Designing a minibinder for the UPF0125 protein Metme_0597

The starting design is a 65-residue helical minibinder that lays its first helix across strands and loops of the target, the UPF0125 protein Metme_0597 from Gammaproteobacteria. All structures and outcomes here are computed predictions, not measurements.

Target sequence: MANDVIAVEVAYATPQRQAIIAVTLPADSTAEQAIRASGILREFPEIDLSVQEIGIFGSACKRDKTIADGDRVEIYRPLVQDPMEARRNRVRK

Starting design: QSPEEMELRKVNRQINTLFIDLGEPDATKAMLRKKLAKIKKLAEKFREEVEDNLEDLERLIEEFQ

Predicted structure:
């Protein structure tokens, strides 16, 4: 029974607002499942998982990464506020 | 991805993580300052690497026929 669940956090922060949400999930849940179960996507509609990196304690991970008890799943703001312009200029190396 | 872009992403992740740490109940000013200092050193090292590459490019373009 207790062996079937893990306790994790899901976090997202801006300079104005920091959210850390505790979530209880089945064992073998993924990072994306934690994010969606937390409700953080409703709290921050600007989050777009198709383009934003996520990770665990600063280490980038894929959305399907199996998480463990005690993990903090983090969603990272984009590097630049106007990524379309910045991306077009830099990626041409 | 280029090594430079990967370093920028790493710095960005560390900045985001530190903003999140501000919301943790066990955060202390000393811990936050220490992490900020590490991020500043990483960002400075990246700036130096970029400047070195720009100097190399300036020299190579000047020598270009």
């Amino acid at each position: 029974m207790a062996n079937d669940v893990i306790a994790v956090e899901v976090a997202y922060a801006t300079p104005q607002r920091q959210a850390i949400i505790a979530v209880t999930l089945p064992a073998d849940s993924t990072a994306e499942q934690a994010i969606r179960a937390s409700g953080i996507l409703r709290e921050f509609p600007e989050i777009d998982l198709s383009v934003q990196e996520i990770g665990i304690f600063g280490s980038a991970c894929k959305r399907d990464k199996t998480i463990a008890d005690g993990d903090r799943v983090e969603i990272y703001r984009p590097l630049v506020q106007d990524p379309m312009e910045a991306r077009r200029n830099r990626v041409r190396k | 991805q280029s090594p430079e872009e990967m370093e920028l992403r790493k710095v960005n992740r560390q900045i985001n993580t530190l903003f999140i740490d501000l919301g943790e109940p066990d955060a202390t000013k000393a811990m936050l300052r220490k992490k900020l200092a590490k991020i500043k050193k990483l960002a400075e090292k990246f700036r130096e690497e970029v400047e070195d590459n720009l100097e190399d490019l300036e020299r190579l373009i000047e020598e270009f026929q």

At one end of the interface, the binder's Leu8 and Asn12 rest on target Leu79. In the middle, Arg9 and Arg13 form salt bridges with target Glu53, while Asn12 and Asn16 hydrogen-bond to the backbone of target Arg77. Further along, Phe19 and Ile20 supply nonpolar packing, and Asp21 and Glu24 pair with target Arg72.

Residues belong to the binder unless marked as the target's. Each trial mutates the best design so far, called the reference, and is compared with it.

1. How does Phe19→Glu + Gly23→His affect binding? The predicted impact is strongly negative. Phe19 lies against target Pro15 and Arg77, while Gly23 grazes target Gln18 and Ile20. The variant has no reliable pose, so its contacts are unknown. Replacing an aromatic ring with a charge may cost packing, and histidine may crowd the space beside the helix.

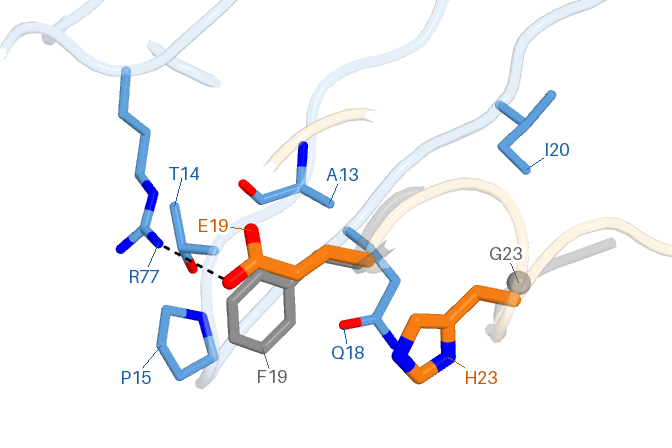
Phe19→Glu + Gly23→His near target Pro15, Gln18, Ile20 and Arg77, with old side chains gray, new ones orange and target residues blue. Dashes in these pictures mark polar contacts in a single prediction; some don't hold up in repeat predictions, and the text doesn't count them.

2. Is Asn16→Tyr + Ile20→Val likely to gain or lose affinity? It is predicted to lose a great deal. Asn16 bonds to the backbone of target Arg77, and Ile20 covers the strand surface around target Ala11. The variant cannot be placed with confidence. Tyrosine probably cannot reproduce the short amide's bond, and valine may fill less of the patch.

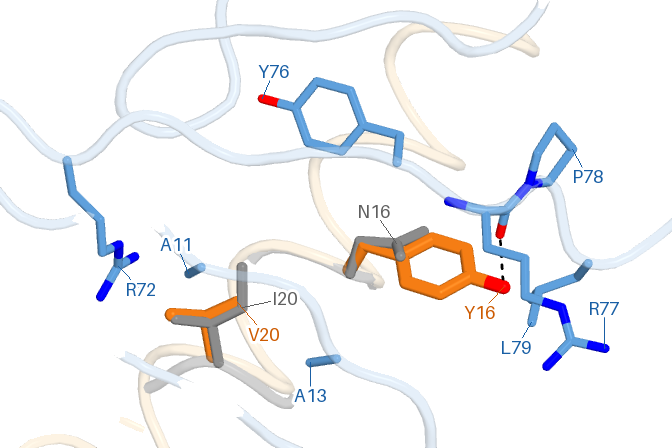
Asn16→Tyr + Ile20→Val with target Ala11, Arg72, Tyr76 and Arg77.

3. Is Glu5→Gln + Thr17→Tyr tolerated without loss of affinity? No, predicted affinity falls sharply. Glu5 has no lasting contact, whereas Thr17 touches and hydrogen-bonds to target Glu74. No dependable pose emerges. A large ring in place of the small threonine is the likelier problem, though the mutations are not tested apart.

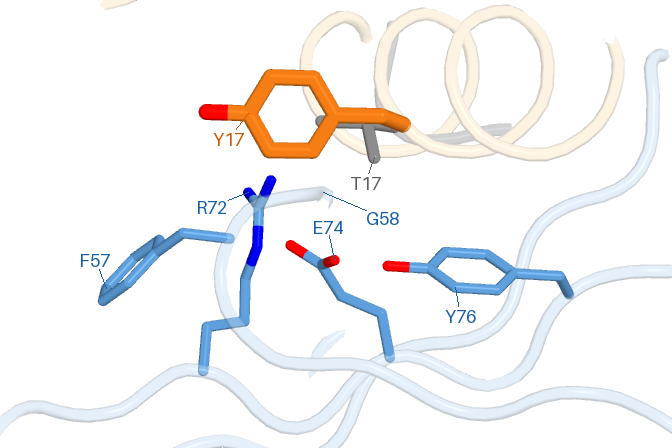
Thr17→Tyr with target Phe57, Gly58, Glu74 and Tyr76.

4. Does Glu4→Ala + Ile20→Met gain or lose affinity? It gains predicted affinity. Position 4 makes no steady contact in either form. Met20 keeps the packing on target Ala11 and Glu74, gives up target Ile20 and Arg72, and reaches target Tyr76. A flexible nonpolar chain seems acceptable here, but the contacts do not show which mutation helps. Both carry forward into the new reference.

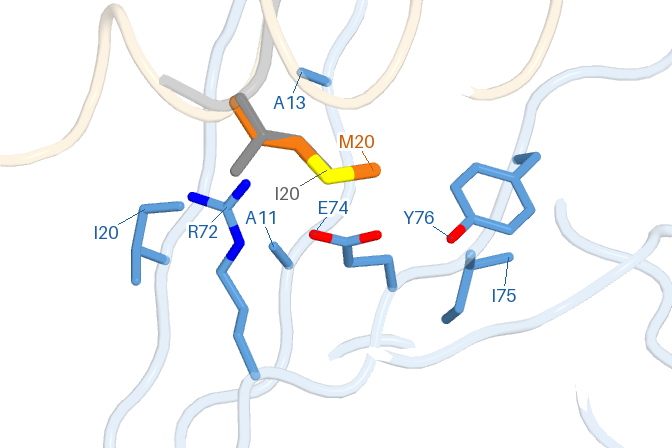
Ile20→Met with target Ala11, Ile20, Arg72, Glu74 and Tyr76.

5. What does Met20→Ser + Asp21→Gly do to affinity? It greatly lowers it in the prediction. Where Met20 presses on target Ala11, Glu74 and Tyr76, Ser20 only brushes the strands. Gly21 loses the salt bridge to target Arg72 and may also loosen the helix. Added packing of Thr17 on target Glu74 and relief of the like-charge approach between Glu24 and target Glu9 apparently cannot compensate.

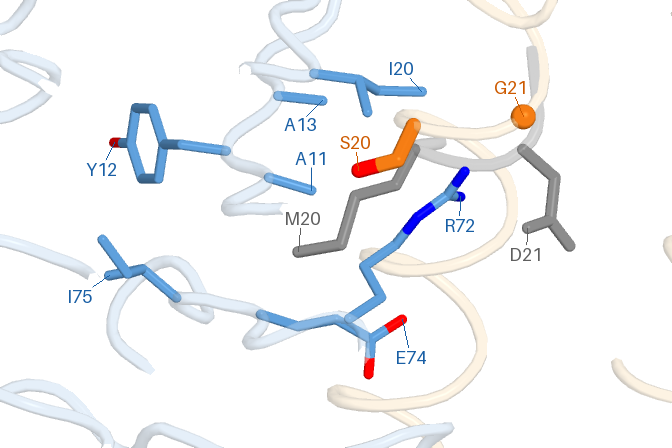
Met20→Ser + Asp21→Gly with target Ala11, Ile20, Arg72 and Glu74.

6. Is it true that Arg13→Asn + Gly23→Val changes binding very little? No, modelled binding deteriorates severely. Arg13 pairs with target Glu53, bonds to the backbone of target Gly58 and lies along target Ala60 and Tyr76. Asn13 manages only a hydrogen bond to target Glu53 and contact with target Tyr76. Val23 adds packing on target Gln18 and Ile20, while Met20 shifts from target Tyr76 to target Tyr12. Losing arginine's reach and charge is a plausible cause.

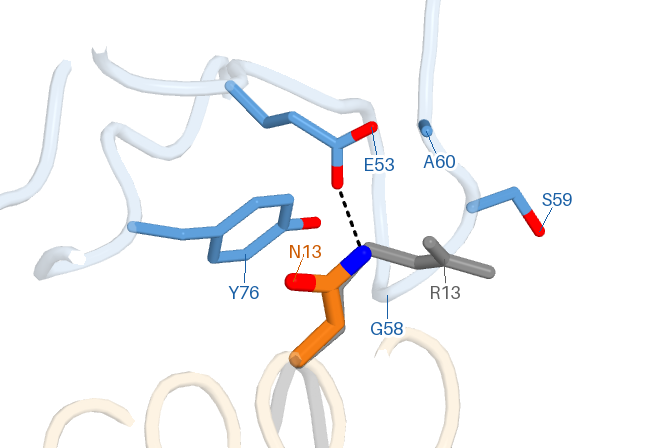
Arg13→Asn with target Glu53, Gly58, Ala60 and Tyr76.

7. What is the impact of Arg13→Leu + Asp21→Thr on binding? It is predicted to be very negative. The mutations remove the charges that pair with target Glu53 and Arg72, and the binder finds no convincing position. Leucine offers nonpolar bulk but none of arginine's side-chain hydrogen bonds, so lost polar anchoring may explain the result.

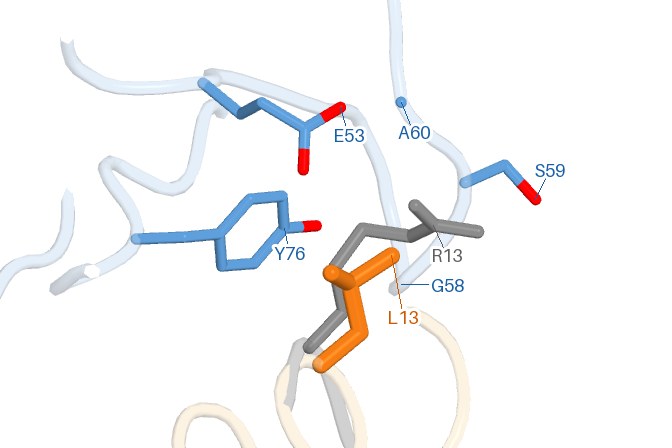
Arg13→Leu with target Glu53, Gly58, Ala60 and Tyr76.

8. Is Met20→Ile + Asn53→Asp likely to gain or lose affinity? It is predicted to gain a great deal. The restored Ile20 contacts target Ala11, Tyr12, Ala13, Ile20, Arg72 and Glu74. On helix 3, where Asn53 has no steady partner, Asp53 forms a salt bridge with target Arg77. Asn16 gains a further hydrogen bond to that arginine, and Asp56 and Leu60 settle on target Pro15. The new charge plausibly draws helix 3 in, although its effect is not isolated. This variant becomes the reference, retaining Ala4.

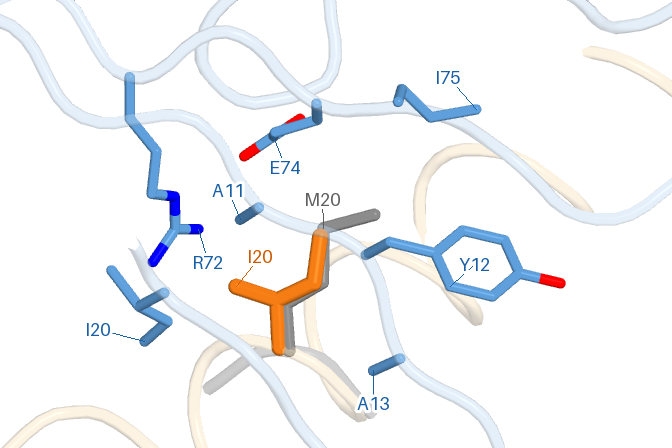
Met20→Ile with target Ala11, Tyr12, Ala13, Ile20, Arg72 and Glu74.

9. Is Gln1→Pro + Gly23→Ala tolerated without loss of affinity? No, much of the computed affinity is lost. Position 1 has no steady contact either way. Ala23 rests on target Ile20, which glycine only skims, but Leu60 leaves target Pro15. Even a methyl group at position 23 may shift the binder, though proline could also contribute.

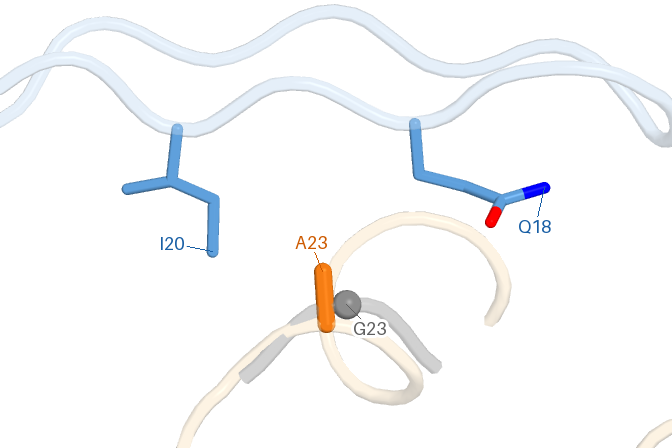
Gly23→Ala with target Gln18 and Ile20.

10. Does Gln1→Pro + Asp52→Glu gain or lose affinity? It loses heavily in the prediction. In the reference, Asp52 forms a salt bridge with target Arg90, but Glu52, like Pro1, finds no lasting partner. Asp53 also parts from target Arg77, and Asp56 and Leu60 from target Pro15, while Arg9 regains its bridge to target Glu53. Since glutamate keeps the charge, side-chain length may matter here.

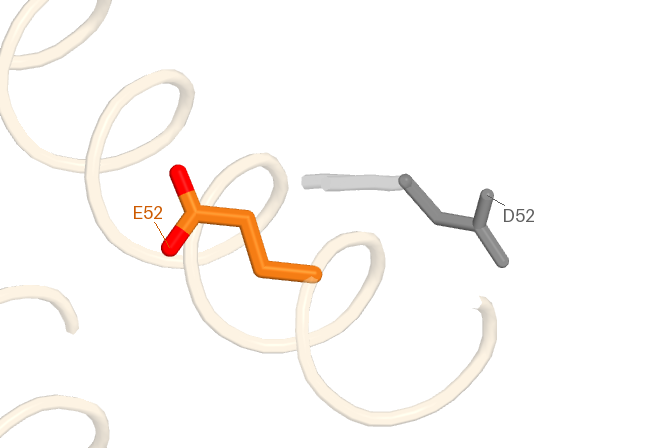
Asp52→Glu, with the old binder laid onto the new pose and no target residue near enough to draw.

11. What does Leu22→Asn + Asp53→Trp do to affinity? It lowers expected affinity steeply. Tryptophan cannot replace the salt bridge from Asp53 to target Arg77, and the variant's placement is uncertain. Leu22 has no steady target contact, but a polar replacement could disturb the binder's own fold, so either mutation may be responsible.

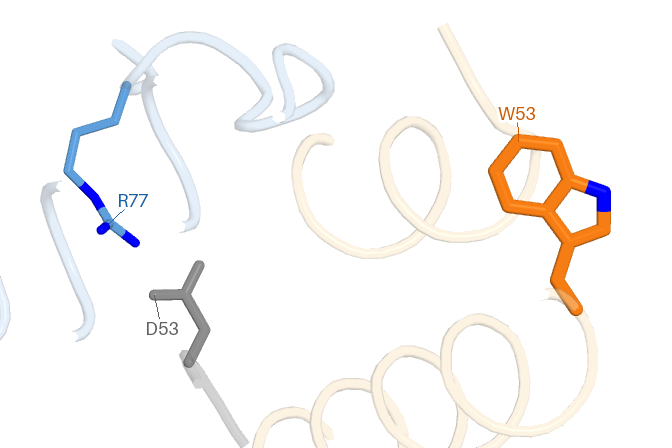
Asp53→Trp beside target Arg77, with the variant laid onto the earlier design's pose.

12. Is it true that Asp52→Glu + Glu63→Ala leaves binding much as it is? No, predicted binding is far weaker. Position 63 has no steady partner before or after. Glu52 again fails to pair with target Arg90, and helix 3 again releases target Arg77 and Pro15. Seeing the same losses with a different companion mutation strengthens the case for the shorter aspartate.

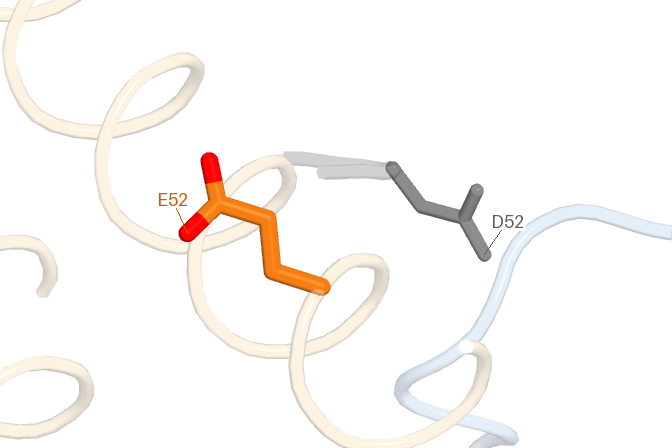
Asp52→Glu, with the old binder overlaid on the new pose and no target residue within drawing range.

13. How does Leu8→Met + Phe19→Val affect binding? The computed effect is strongly negative. Met8 preserves leucine's contact with target Leu79. Phe19 spans target Thr14, Pro15 and Arg77, whereas Val19 touches target Ala13 and Thr14. Helix 3 also loses its hold on target Pro15 and Arg77, suggesting that the phenyl ring helps organize the patch that the helices share.

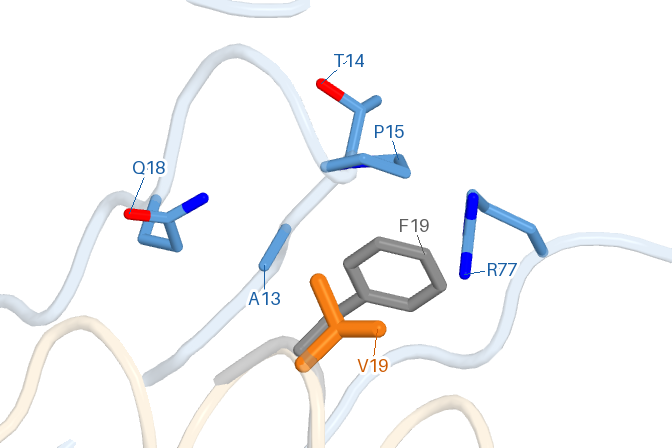
Phe19→Val with target Ala13, Thr14, Pro15 and Arg77.

14. Is Lys10→Ala + Glu24→Asn likely to gain or lose affinity? A large loss is predicted. Position 10 makes no steady contact in either form. Glu24 sits near the like charge of target Glu9, but it also pairs with target Arg72 and leans on target Ile20. Asn24 merely grazes that isoleucine, and the helix 3 contacts with target Arg77 and Pro15 disappear. The salt bridge may be worth more than the repulsion costs.

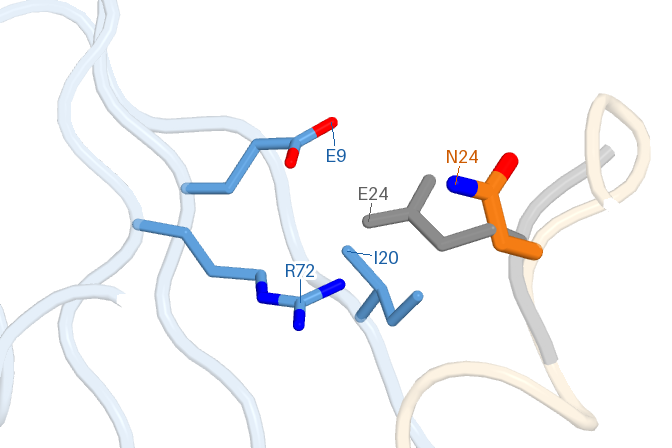
Glu24→Asn with target Glu9, Ile20 and Arg72.

15. Can the binder take Asn16→Tyr + Gly23→Ser without losing affinity? No, modelled affinity drops a long way. Asn16 fits against target Tyr76 and Arg77, bonding to both the backbone and the side chain of the arginine. As in trial 2, a variant with Tyr16 has no trustworthy pose. The ring is probably too large, and Ser23 may add crowding near target Gln18 and Ile20.

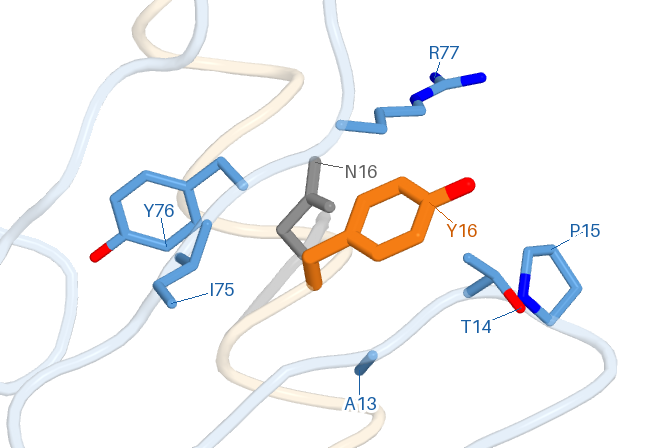
Asn16→Tyr with target Pro15, Tyr76 and Arg77.

16. Does Asn16→Thr + Asp56→Asn gain or lose affinity? It loses predicted affinity. Thr16 still touches target Tyr76 and bonds to target Arg77, but the backbone bond is gone. Asn56 stays on target Pro15 while Leu60 lifts away. New links from Asn12 to target Arg77 and from Glu48 to target Arg87 may cushion the loss, which is smaller than with the Tyr16 variants.

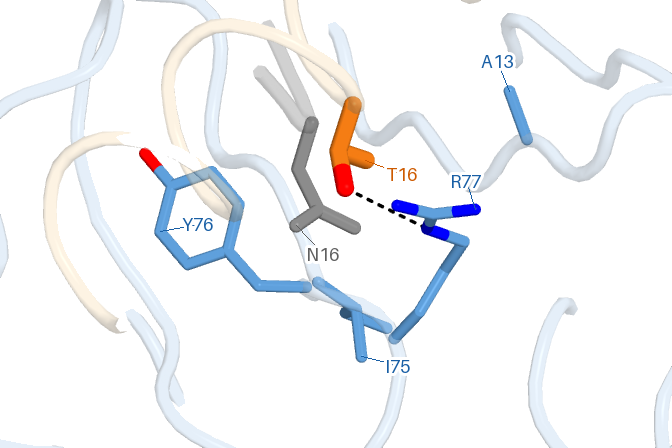
Asn16→Thr with target Ala13, Ile75, Tyr76 and Arg77.

17. What does Arg13→Lys + Leu60→Asp do to affinity? It sharply lowers computed affinity. No pose is secure enough to read contacts from. Lysine keeps the charge but lacks the branched guanidinium group that probably lets Arg13 engage target Glu53 and Gly58 together. Aspartate, meanwhile, puts a charge where Leu60 meets the nonpolar ring of target Pro15. Either could account for the loss.

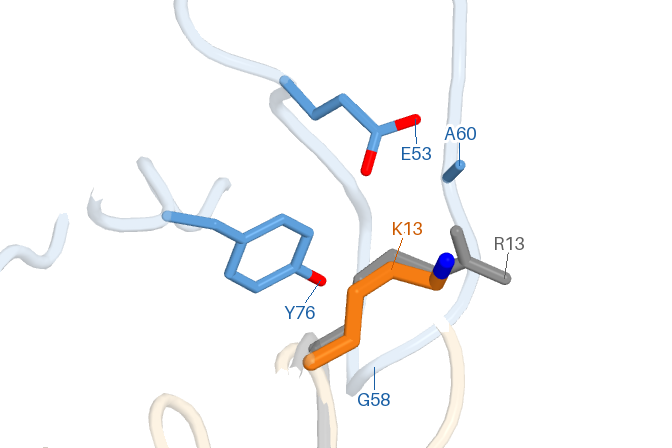
Arg13→Lys with target Glu53, Gly58, Ala60 and Tyr76.

18. Is it true that Gln14→Met + Phe19→Trp changes binding very little? No, predicted binding deteriorates greatly. Met14 gives up only a faint touch on target Gly58. Trp19 keeps target Pro15 but loses target Thr14 and Arg77, and helix 3 lets go of target Arg77 and Pro15. Together with trial 13, this suggests a site that suits phenylalanine better than a smaller or larger side chain.

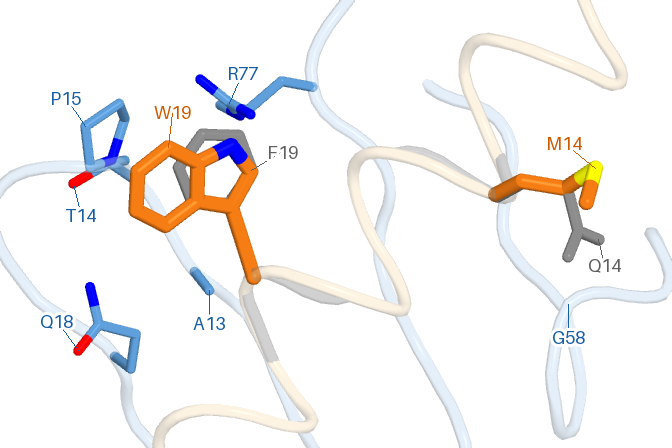
Gln14→Met + Phe19→Trp with target Thr14, Pro15, Gly58 and Arg77.

The best design overall comes from trial 8 and differs from the start by Glu4→Ala + Asn53→Asp. It is predicted to bind far better than the starting design, and its interface is modelled with confidence.

Final design: QSPAEMELRKVNRQINTLFIDLGEPDATKAMLRKKLAKIKKLAEKFREEVEDDLEDLERLIEEFQ

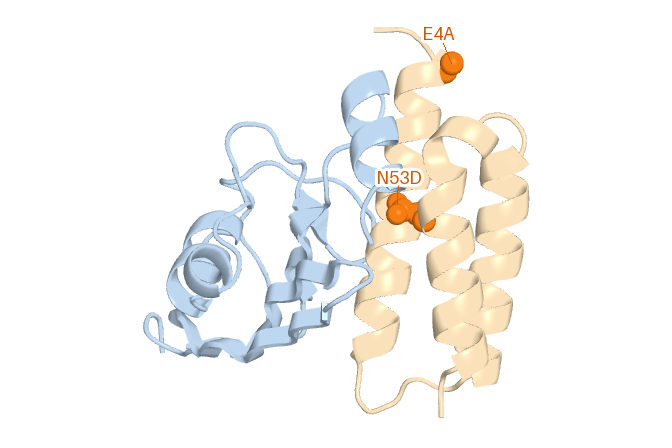
The final complex, with the target pale blue, the binder pale orange and the side chains from Glu4→Ala + Asn53→Asp as orange spheres.

Against this target, the predictions favor a first helix that combines well-placed polar groups with close packing. Position 13 calls for arginine to span target Glu53, Gly58 and Tyr76. Compact amides at 12 and 16 bond to the backbone of target Arg77, and a small hydroxyl side chain at 17 meets target Glu74. Leu8 covers target Leu79, Phe19 fits beside target Pro15, and position 20 suits a sizeable nonpolar residue, isoleucine or methionine, over the strands.

The predictions also favor acids facing the target's arginines: Asp21 and Glu24 for target Arg72, Asp52 for target Arg90 and Asp53 for target Arg77. With these in place, helix 3 adds a second binding surface, with Asp56 and Leu60 on target Pro15.

They disfavor removing those charges, placing large rings at 16 or 17, resizing Phe19, lengthening Asp52 or giving Gly23 a side chain. Because every trial pairs mutations, these preferences are inferences, best supported where different variants at one position agree.